# Minibinder mutants against a bacterial HTH arsR-type domain-containing protein

Target sequence: MMKTEEIAKAFKELGHATRLLVFKRLVKAGEKGVSVGTLKDELDIPNSTLSHHISSLVSAGLIKQKREGRVLYCSVEYDKLLSVISFLQDECCIEDTK

Starting binder sequence: QSEAERLAELVREADDNEQAATILRFYYENNIIDDPAAEEAIKLVLKGDLEEAVKKIKAVIEKYEAEKEEEEEQ

Computed backbone of the complex, before any changes:
């Protein structure tokens, strides 16, 4: 099913400790997001490593980037996040009640 | 390990040529690298010319780092 494959891709990319930290940091920031420079400073990892993790999260549709002047901001795709959560919760335990 | 070598390693370990190209594109975008040689490296990766791509990648990154240091000193 096409929707299941999209959810699986999201889990695959979130299944990395650093990408989880990046994602959670962006969830906390809300709609404004966090600049790439701020993420790099907070995580203290090489630019190439961070840019690779960002690319993985973008390819899964979990985050987006927006350039404002010389600053590049990352933010969460909240509709996608909610879809992942809903996929796991939908029809939870419905066969337990009769 | 230098930034150039880290980036080359990521490109070599990519699942396929398109992932390798994506890695480069995000690196260039995140670091505001707008150099024709950067585009040449992406083209080489997409063709599968990995050794030549790595040579271009290292040259681009070394140039970018040198230019960044000069700007910070001014």
């Amino acid at each position: 099913m096409m929707k299941t494959e999209e959810i699986a891709k999201a889990f695959k990319e979130l299944g990395h400790a650093t990408r989880l930290l990046v994602f959670k940091r962006l969830v906390k920031a809300g709609e404004k997001g966090v600049s790439v420079g701020t993420l790099k400073d907070e995580l203290d990892i090489p630019n190439s490593t961070l840019s690779h993790h960002i690319s993985s999260l973008v390819s899964a549709g979990l985050i987006k980037q927006k350039r404002e002047g010389r600053v590049l901001y990352c933010s969460v795709e909240y509709d996608k996040l909610l879809s992942v959560i809903s996929f796991l919760q939908d029809e939870c335990c419905i066969e337990d009640t009769k | 390990q230098s930034e150039a070598e880290r980036l080359a390693e990521l490109v070599r370990e990519a699942d396929d040529n398109e992932q390798a190209a994506t890695i480069l594109r995000f690196y260039y975008e995140n670091n505001i690298i707008d150099d024709p040689a950067a585009e040449e490296a992406i083209k080489l990766v997409l063709k599968g010319d990995l050794e030549e791509a790595v040579k271009k990648i290292k040259a681009v990154i070394e140039k970018y780092e040198a230019e960044k240091e000069e700007e910070e000193e001014q």

Every structure and every change in binding described here is predicted, not measured.

## 1. L7I/E18K/Y27W/I32N

Q: Is the binder mutant L7I/E18K/Y27W/I32N expected to keep, gain or lose binding?

A: It is likely to lose a great deal, so the starting design remains the parent, the best design so far. In the parent, L7 (helix 1) rests on target S48, Y27 (helix 2) on N47 and S48, and loop residue I32 on R70. E18 makes no lasting contact. The mutant has no reliable modelled placement, and no single replacement can be blamed.

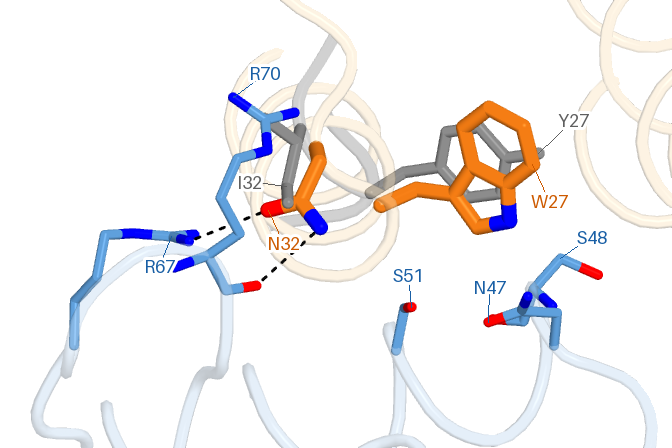
Y27W and I32N near target N47, S48, S51, R67 and R70, with old side chains gray, new ones orange and target residues blue. Dashes in these pictures mark polar contacts in a single prediction; the description keeps to bonds found in a majority of the models.

## 2. T22R

Q: Does T22R enhance predicted binding?

A: No, it reduces it, and the parent stays. In helix 2, T22 only grazes target S55. The longer arginine reaches target S59, but binder L7 loses its contact with S48. The added reach may come at a cost elsewhere in this parent.

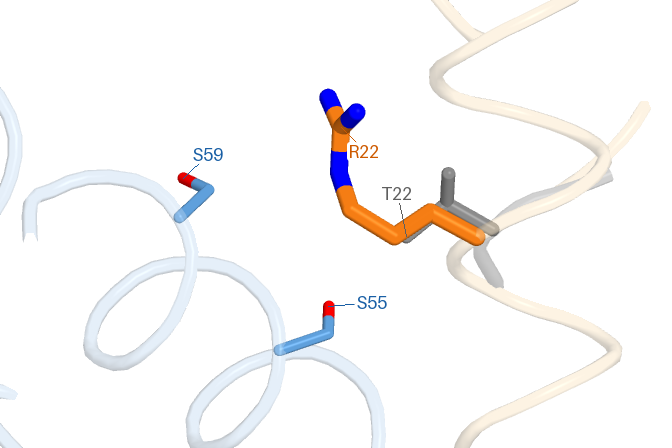
T22R beside target S55 and S59.

## 3. N31R

Q: With N31R, is the binder predicted to become less sticky?

A: No, it is about equally sticky, and the parent is kept. N31, in helix 2, hydrogen-bonds to target N47, whereas arginine simply lies against it. Binder E29 also loses its backbone hydrogen bond to target R67. Neither bond seems essential.

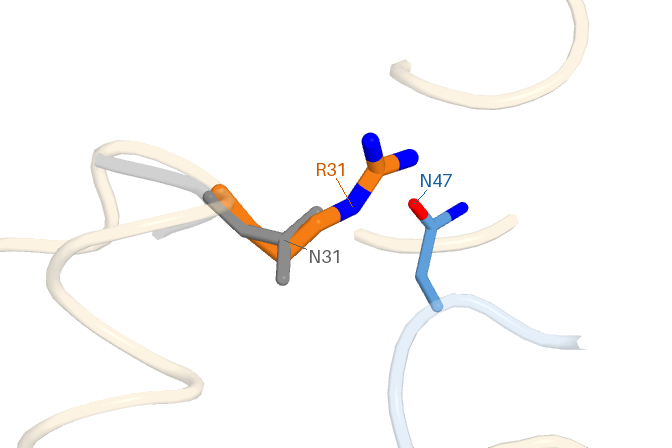
N31R beside target N47.

## 4. Y27W

Q: Should we expect Y27W to keep, gain or lose binding?

A: Expect a large loss; the parent stands. Y27 sits against target N47 and S48, and with tryptophan no dependable pose emerges. The larger double ring, which lacks tyrosine's hydroxyl, probably fits poorly here. This replacement alone could account for mutant 1.

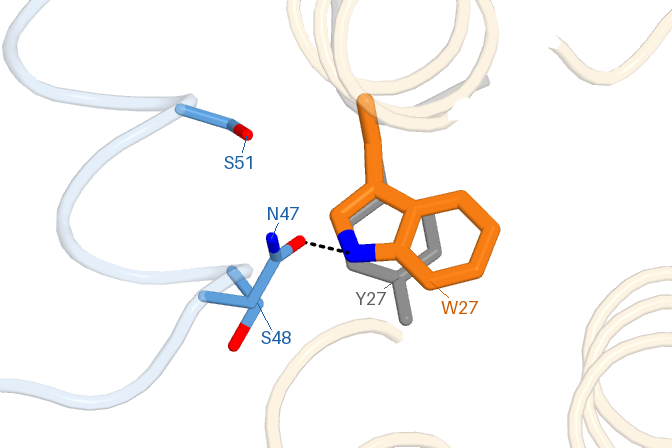
Y27W beside target N47, S48 and S51.

## 5. L10T

Q: Does L10T improve binding in the model?

A: No, modelled binding falls, and the replacement is dropped. L10, in helix 1, lies across target S48 and H52, while the mutant's position is uncertain. Threonine is shorter and more polar, so it probably covers the histidine ring less well.

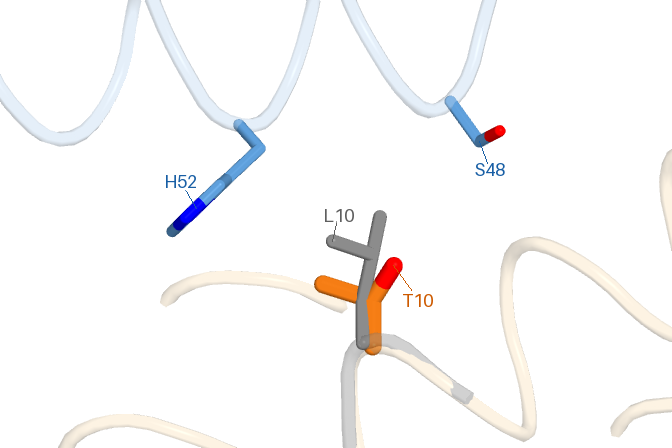
L10T beside target S48 and H52.

## 6. E3Q/L7Q/F26N/I32H

Q: Is E3Q/L7Q/F26N/I32H predicted to make the binder less sticky?

A: Yes, less sticky, so the parent remains. The parent's E3, in helix 1, hydrogen-bonds to target S48, including its backbone. L7 also touches S48, I32 touches R70, and F26, in helix 2, covers I54, S55, V58 and Q65. The mutant finds no convincing pose. Putting polar asparagine against the greasy I54 and V58 is one plausible cause among several.

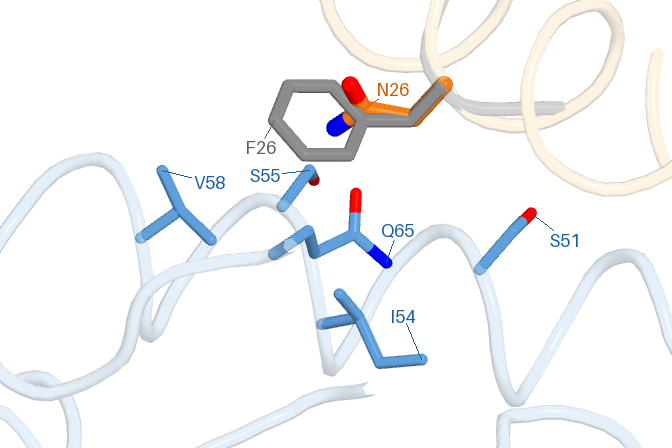
F26N, overlaid on the parent's pose, near target S51, I54, S55, V58 and Q65.

## 7. L24A/F26I

Q: Is L24A/F26I likely to keep, gain or lose binding?

A: It is likely to lose binding and is set aside. Isoleucine keeps position 26 hydrophobic, yet the mutant cannot be placed with confidence. Binder L24, in helix 2, has no stable target contact, so shrinking it might instead disturb the binder's own packing. The two effects cannot be separated here.

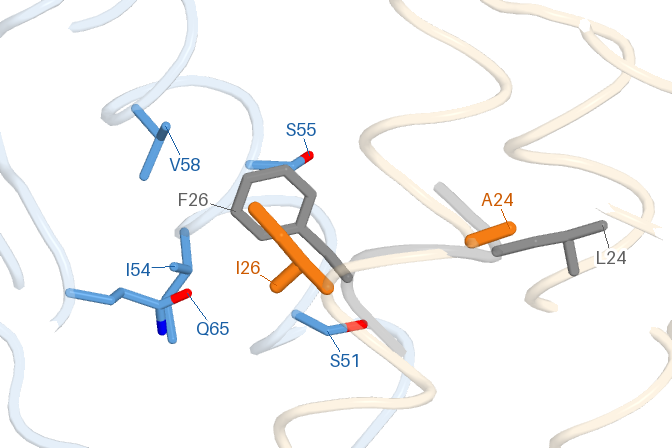
L24A and F26I with target S51, I54, S55, V58 and Q65.

## 8. L10I/T22G/L50F/K68E

Q: Does L10I/T22G/L50F/K68E strengthen predicted binding?

A: No, it weakens it, and the parent holds. I10 still meets target S48 and H52, but G22 gives up the light touch on S55. Binder positions 50 and 68, in helix 4, make no steady contact before or after. Binder F26 gains target S51 as N30 leaves it, and E29 loses its salt bridge to target R67. That lost charge pair may matter, as may glycine's tendency to loosen helices.

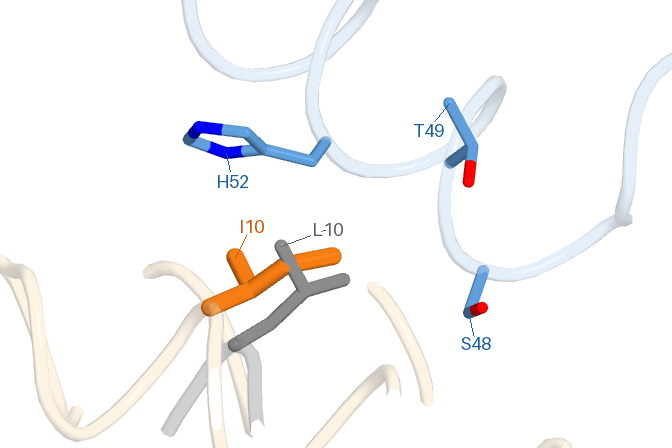
L10I beside target S48, T49 and H52.

## 9. T22V/E29D

Q: With T22V/E29D, does the modelled binder become less sticky?

A: Yes, it is predicted to be less sticky, and neither replacement is kept. V22 brushes target S55 much as threonine does. D29, in helix 2, retains the backbone hydrogen bond to target R67 but not the salt bridge. Aspartate is one carbon shorter than glutamate and may not reach, though valine could also contribute.

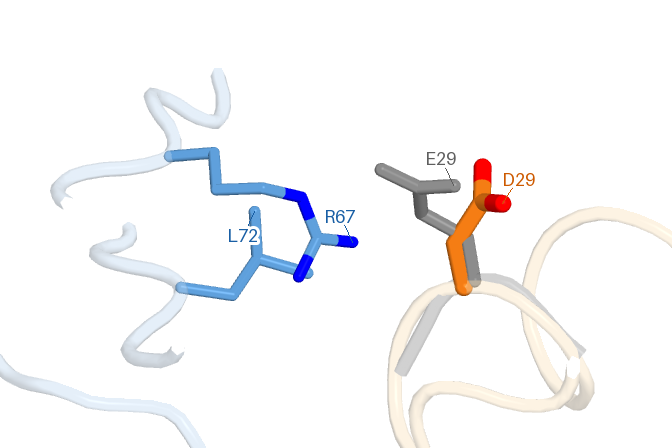
E29D beside target R67 and L72.

## 10. E3D/Q19D

Q: Is E3D/Q19D expected to keep, gain or lose binding?

A: It is likely to gain binding and becomes the new parent. D3 keeps the packing and hydrogen bonds that E3 makes with target S48. Position 19, in helix 2, has no lasting contact in either form, and binder E29 loses its backbone bond to target R67. These contacts do not explain the gain, and neither replacement is tested alone.

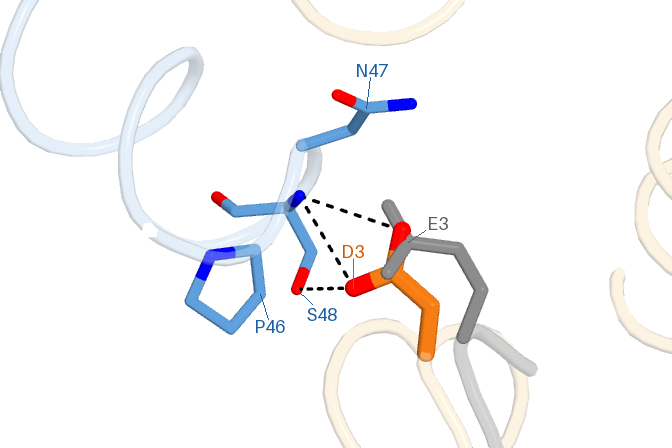
E3D beside target P46, N47 and S48.

## 11. D3L/I23L

Q: Does D3L/I23L enhance computed binding?

A: No, it reduces it sharply, so the E3D/Q19D parent stays. No trustworthy pose is found. Leucine's side chain cannot form the hydrogen bonds that D3 makes with target S48. It also differs in shape from I23, which leans from helix 2 onto target H52. Either change could be responsible.

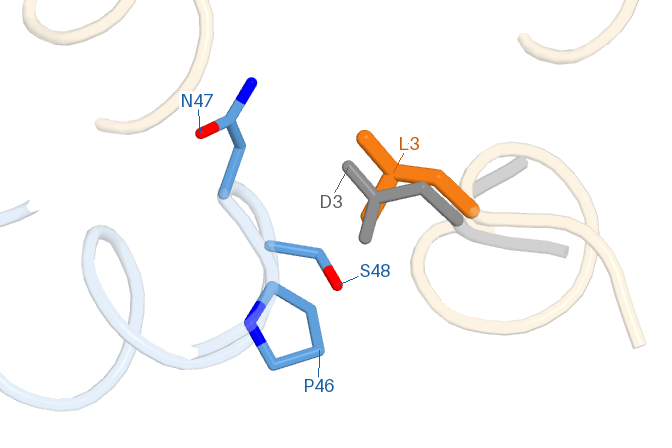
D3L, overlaid on the parent's pose, near target P46, N47 and S48.

## 12. L10F/L24A

Q: Is the binder expected to be less sticky with L10F/L24A?

A: Yes, far less sticky, and the parent is unchanged. A ring replaces the leucine that contacts target S48 and H52, and the model settles on no clear pose. L24A is shared with mutant 7, which raises suspicion of it without clearing L10F.

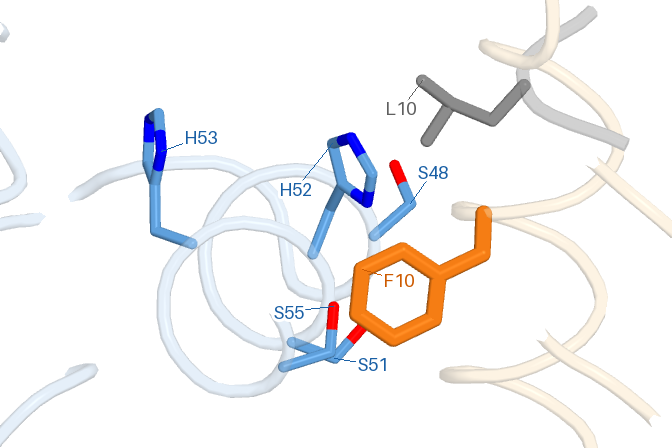
L10F, overlaid on the parent's pose, near target S48, S51, H52, H53 and S55.

## 13. F26Y/N31V

Q: Should F26Y/N31V be expected to keep, gain or lose binding?

A: A large loss is likely, so both replacements are dropped. The mutant's placement is unreliable. Tyrosine adds a hydroxyl to the ring that covers target I54 and V58, where it may lack room or a partner. Valine cannot reproduce N31's hydrogen bond to target N47, although mutant 3 tolerates losing that bond.

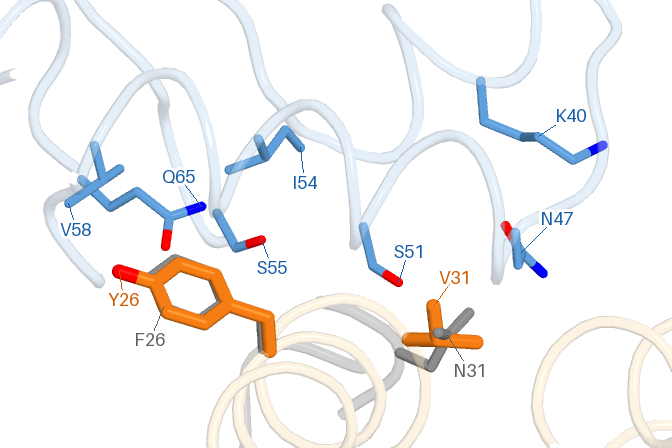
F26Y and N31V near target K40, N47, S51, I54, S55, V58 and Q65.

## 14. L10K

Q: Does L10K raise predicted binding?

A: No, it lowers it greatly, and the parent remains. Lysine puts a charge where leucine nestles against target S48 and H52, and no firm pose results. Together with L10T, this suggests that position 10 needs a hydrophobic side chain.

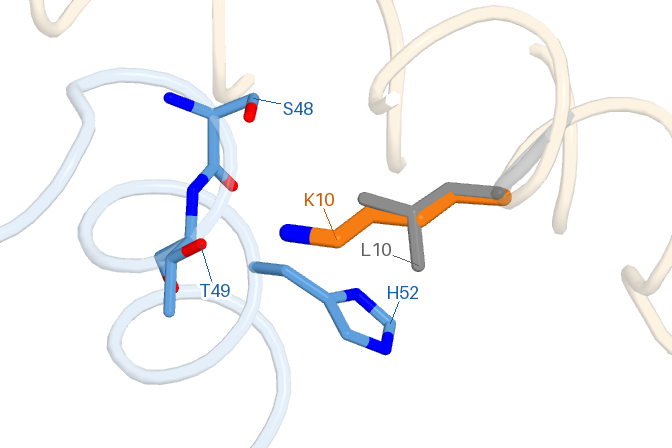
L10K, overlaid on the parent's pose, near target S48, T49 and H52.

## 15. L10F/T22R/F26I/E73H

Q: With L10F/T22R/F26I/E73H, is the binder predicted to become less sticky?

A: No, it becomes much stickier in the model, and all four replacements carry forward. F10 keeps target S48 and H52 and adds T49. R22 reaches S59, whereas T22 has no steady contact in this parent. I26 keeps I54, S55 and V58 and trades Q65 for S51. Position 73, in helix 4, makes no stable contact either way. Binder D15 gains a salt bridge to target K12, and binder N30 now hydrogen-bonds to S51 instead of resting on it.

L10F, T22R and F26I each appear in earlier, weaker mutants, so context seems decisive. Perhaps a larger residue at 10 and a smaller one at 26 complement each other, with L24 intact, but no replacement earns the credit alone.

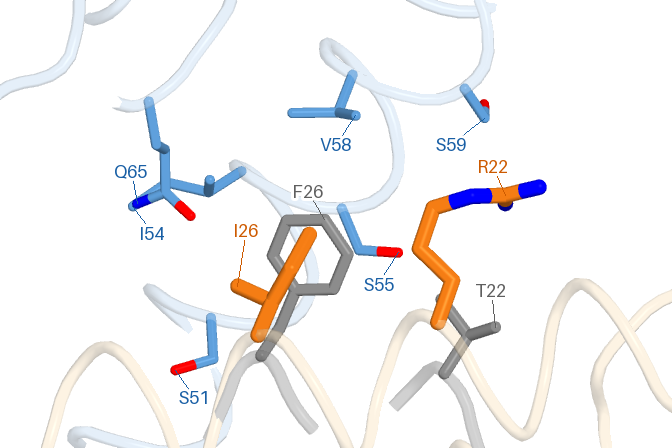
F26I and T22R near target S51, I54, S55, V58, S59 and Q65.

## 16. I32N

Q: Is I32N expected to keep, gain or lose binding?

A: It is likely to gain binding, and the replacement is kept. The loop isoleucine rests against target R70, whereas asparagine hydrogen-bonds to R67. A polar amide probably suits these arginines better than a hydrocarbon. I32N is also present in mutant 1, where Y27W may mask any benefit.

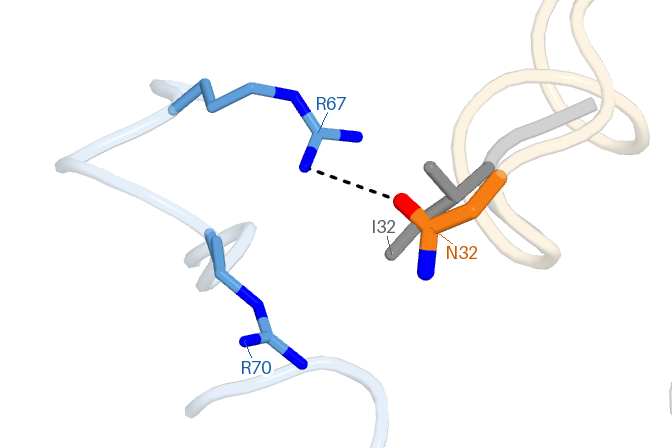
I32N beside target R67 and R70.

## What this target wants from a binder

Mutant 16 is the best design overall. It carries E3D/L10F/Q19D/T22R/F26I/I32N/E73H, has a confidently modelled interface, and is predicted to bind far better than the start.

Final binder sequence: QSDAERLAEFVREADDNEDAARILRIYYENNNIDDPAAEEAIKLVLKGDLEEAVKKIKAVIEKYEAEKEEEEHQ

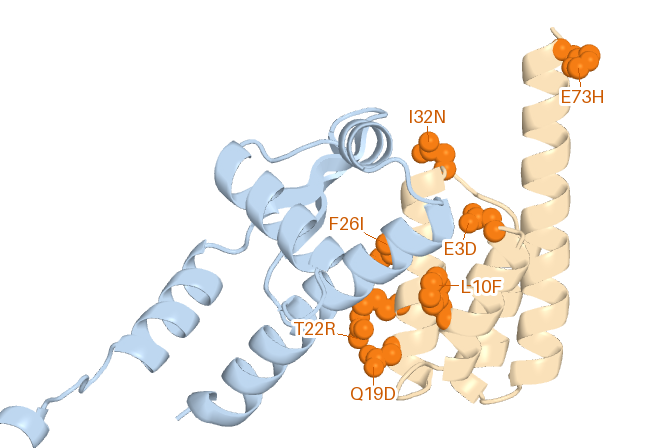
The whole final complex, with the target pale blue, the binder pale orange and side chains that differ from the start as orange spheres.

The predictions favor hydrophobic cover along the target's helical stretch from N47 to S59. Binder L7 meets S48, F10 and I23 meet H52, I26 covers I54 and V58, and Y27 lies on N47, S48 and S51. F10 and I26 are favored in combination with R22, whose long side chain spans target S55, V58 and S59.

Around this core, they favor well-placed polar groups. Binder D3 and R6 hydrogen-bond to target S48, N30 to S51 and Q65, and N31 to N47, though arginine is tolerated at 31. Binder D15 pairs with target K12, while target R67 receives a salt bridge from E29 and a hydrogen bond from N32.

The clearest things to avoid are tryptophan at binder position 27 and threonine or lysine at 10. Evidence from combined replacements also counsels caution with leucine at 3, alanine at 24, asparagine or tyrosine at 26, and the shorter aspartate at 29.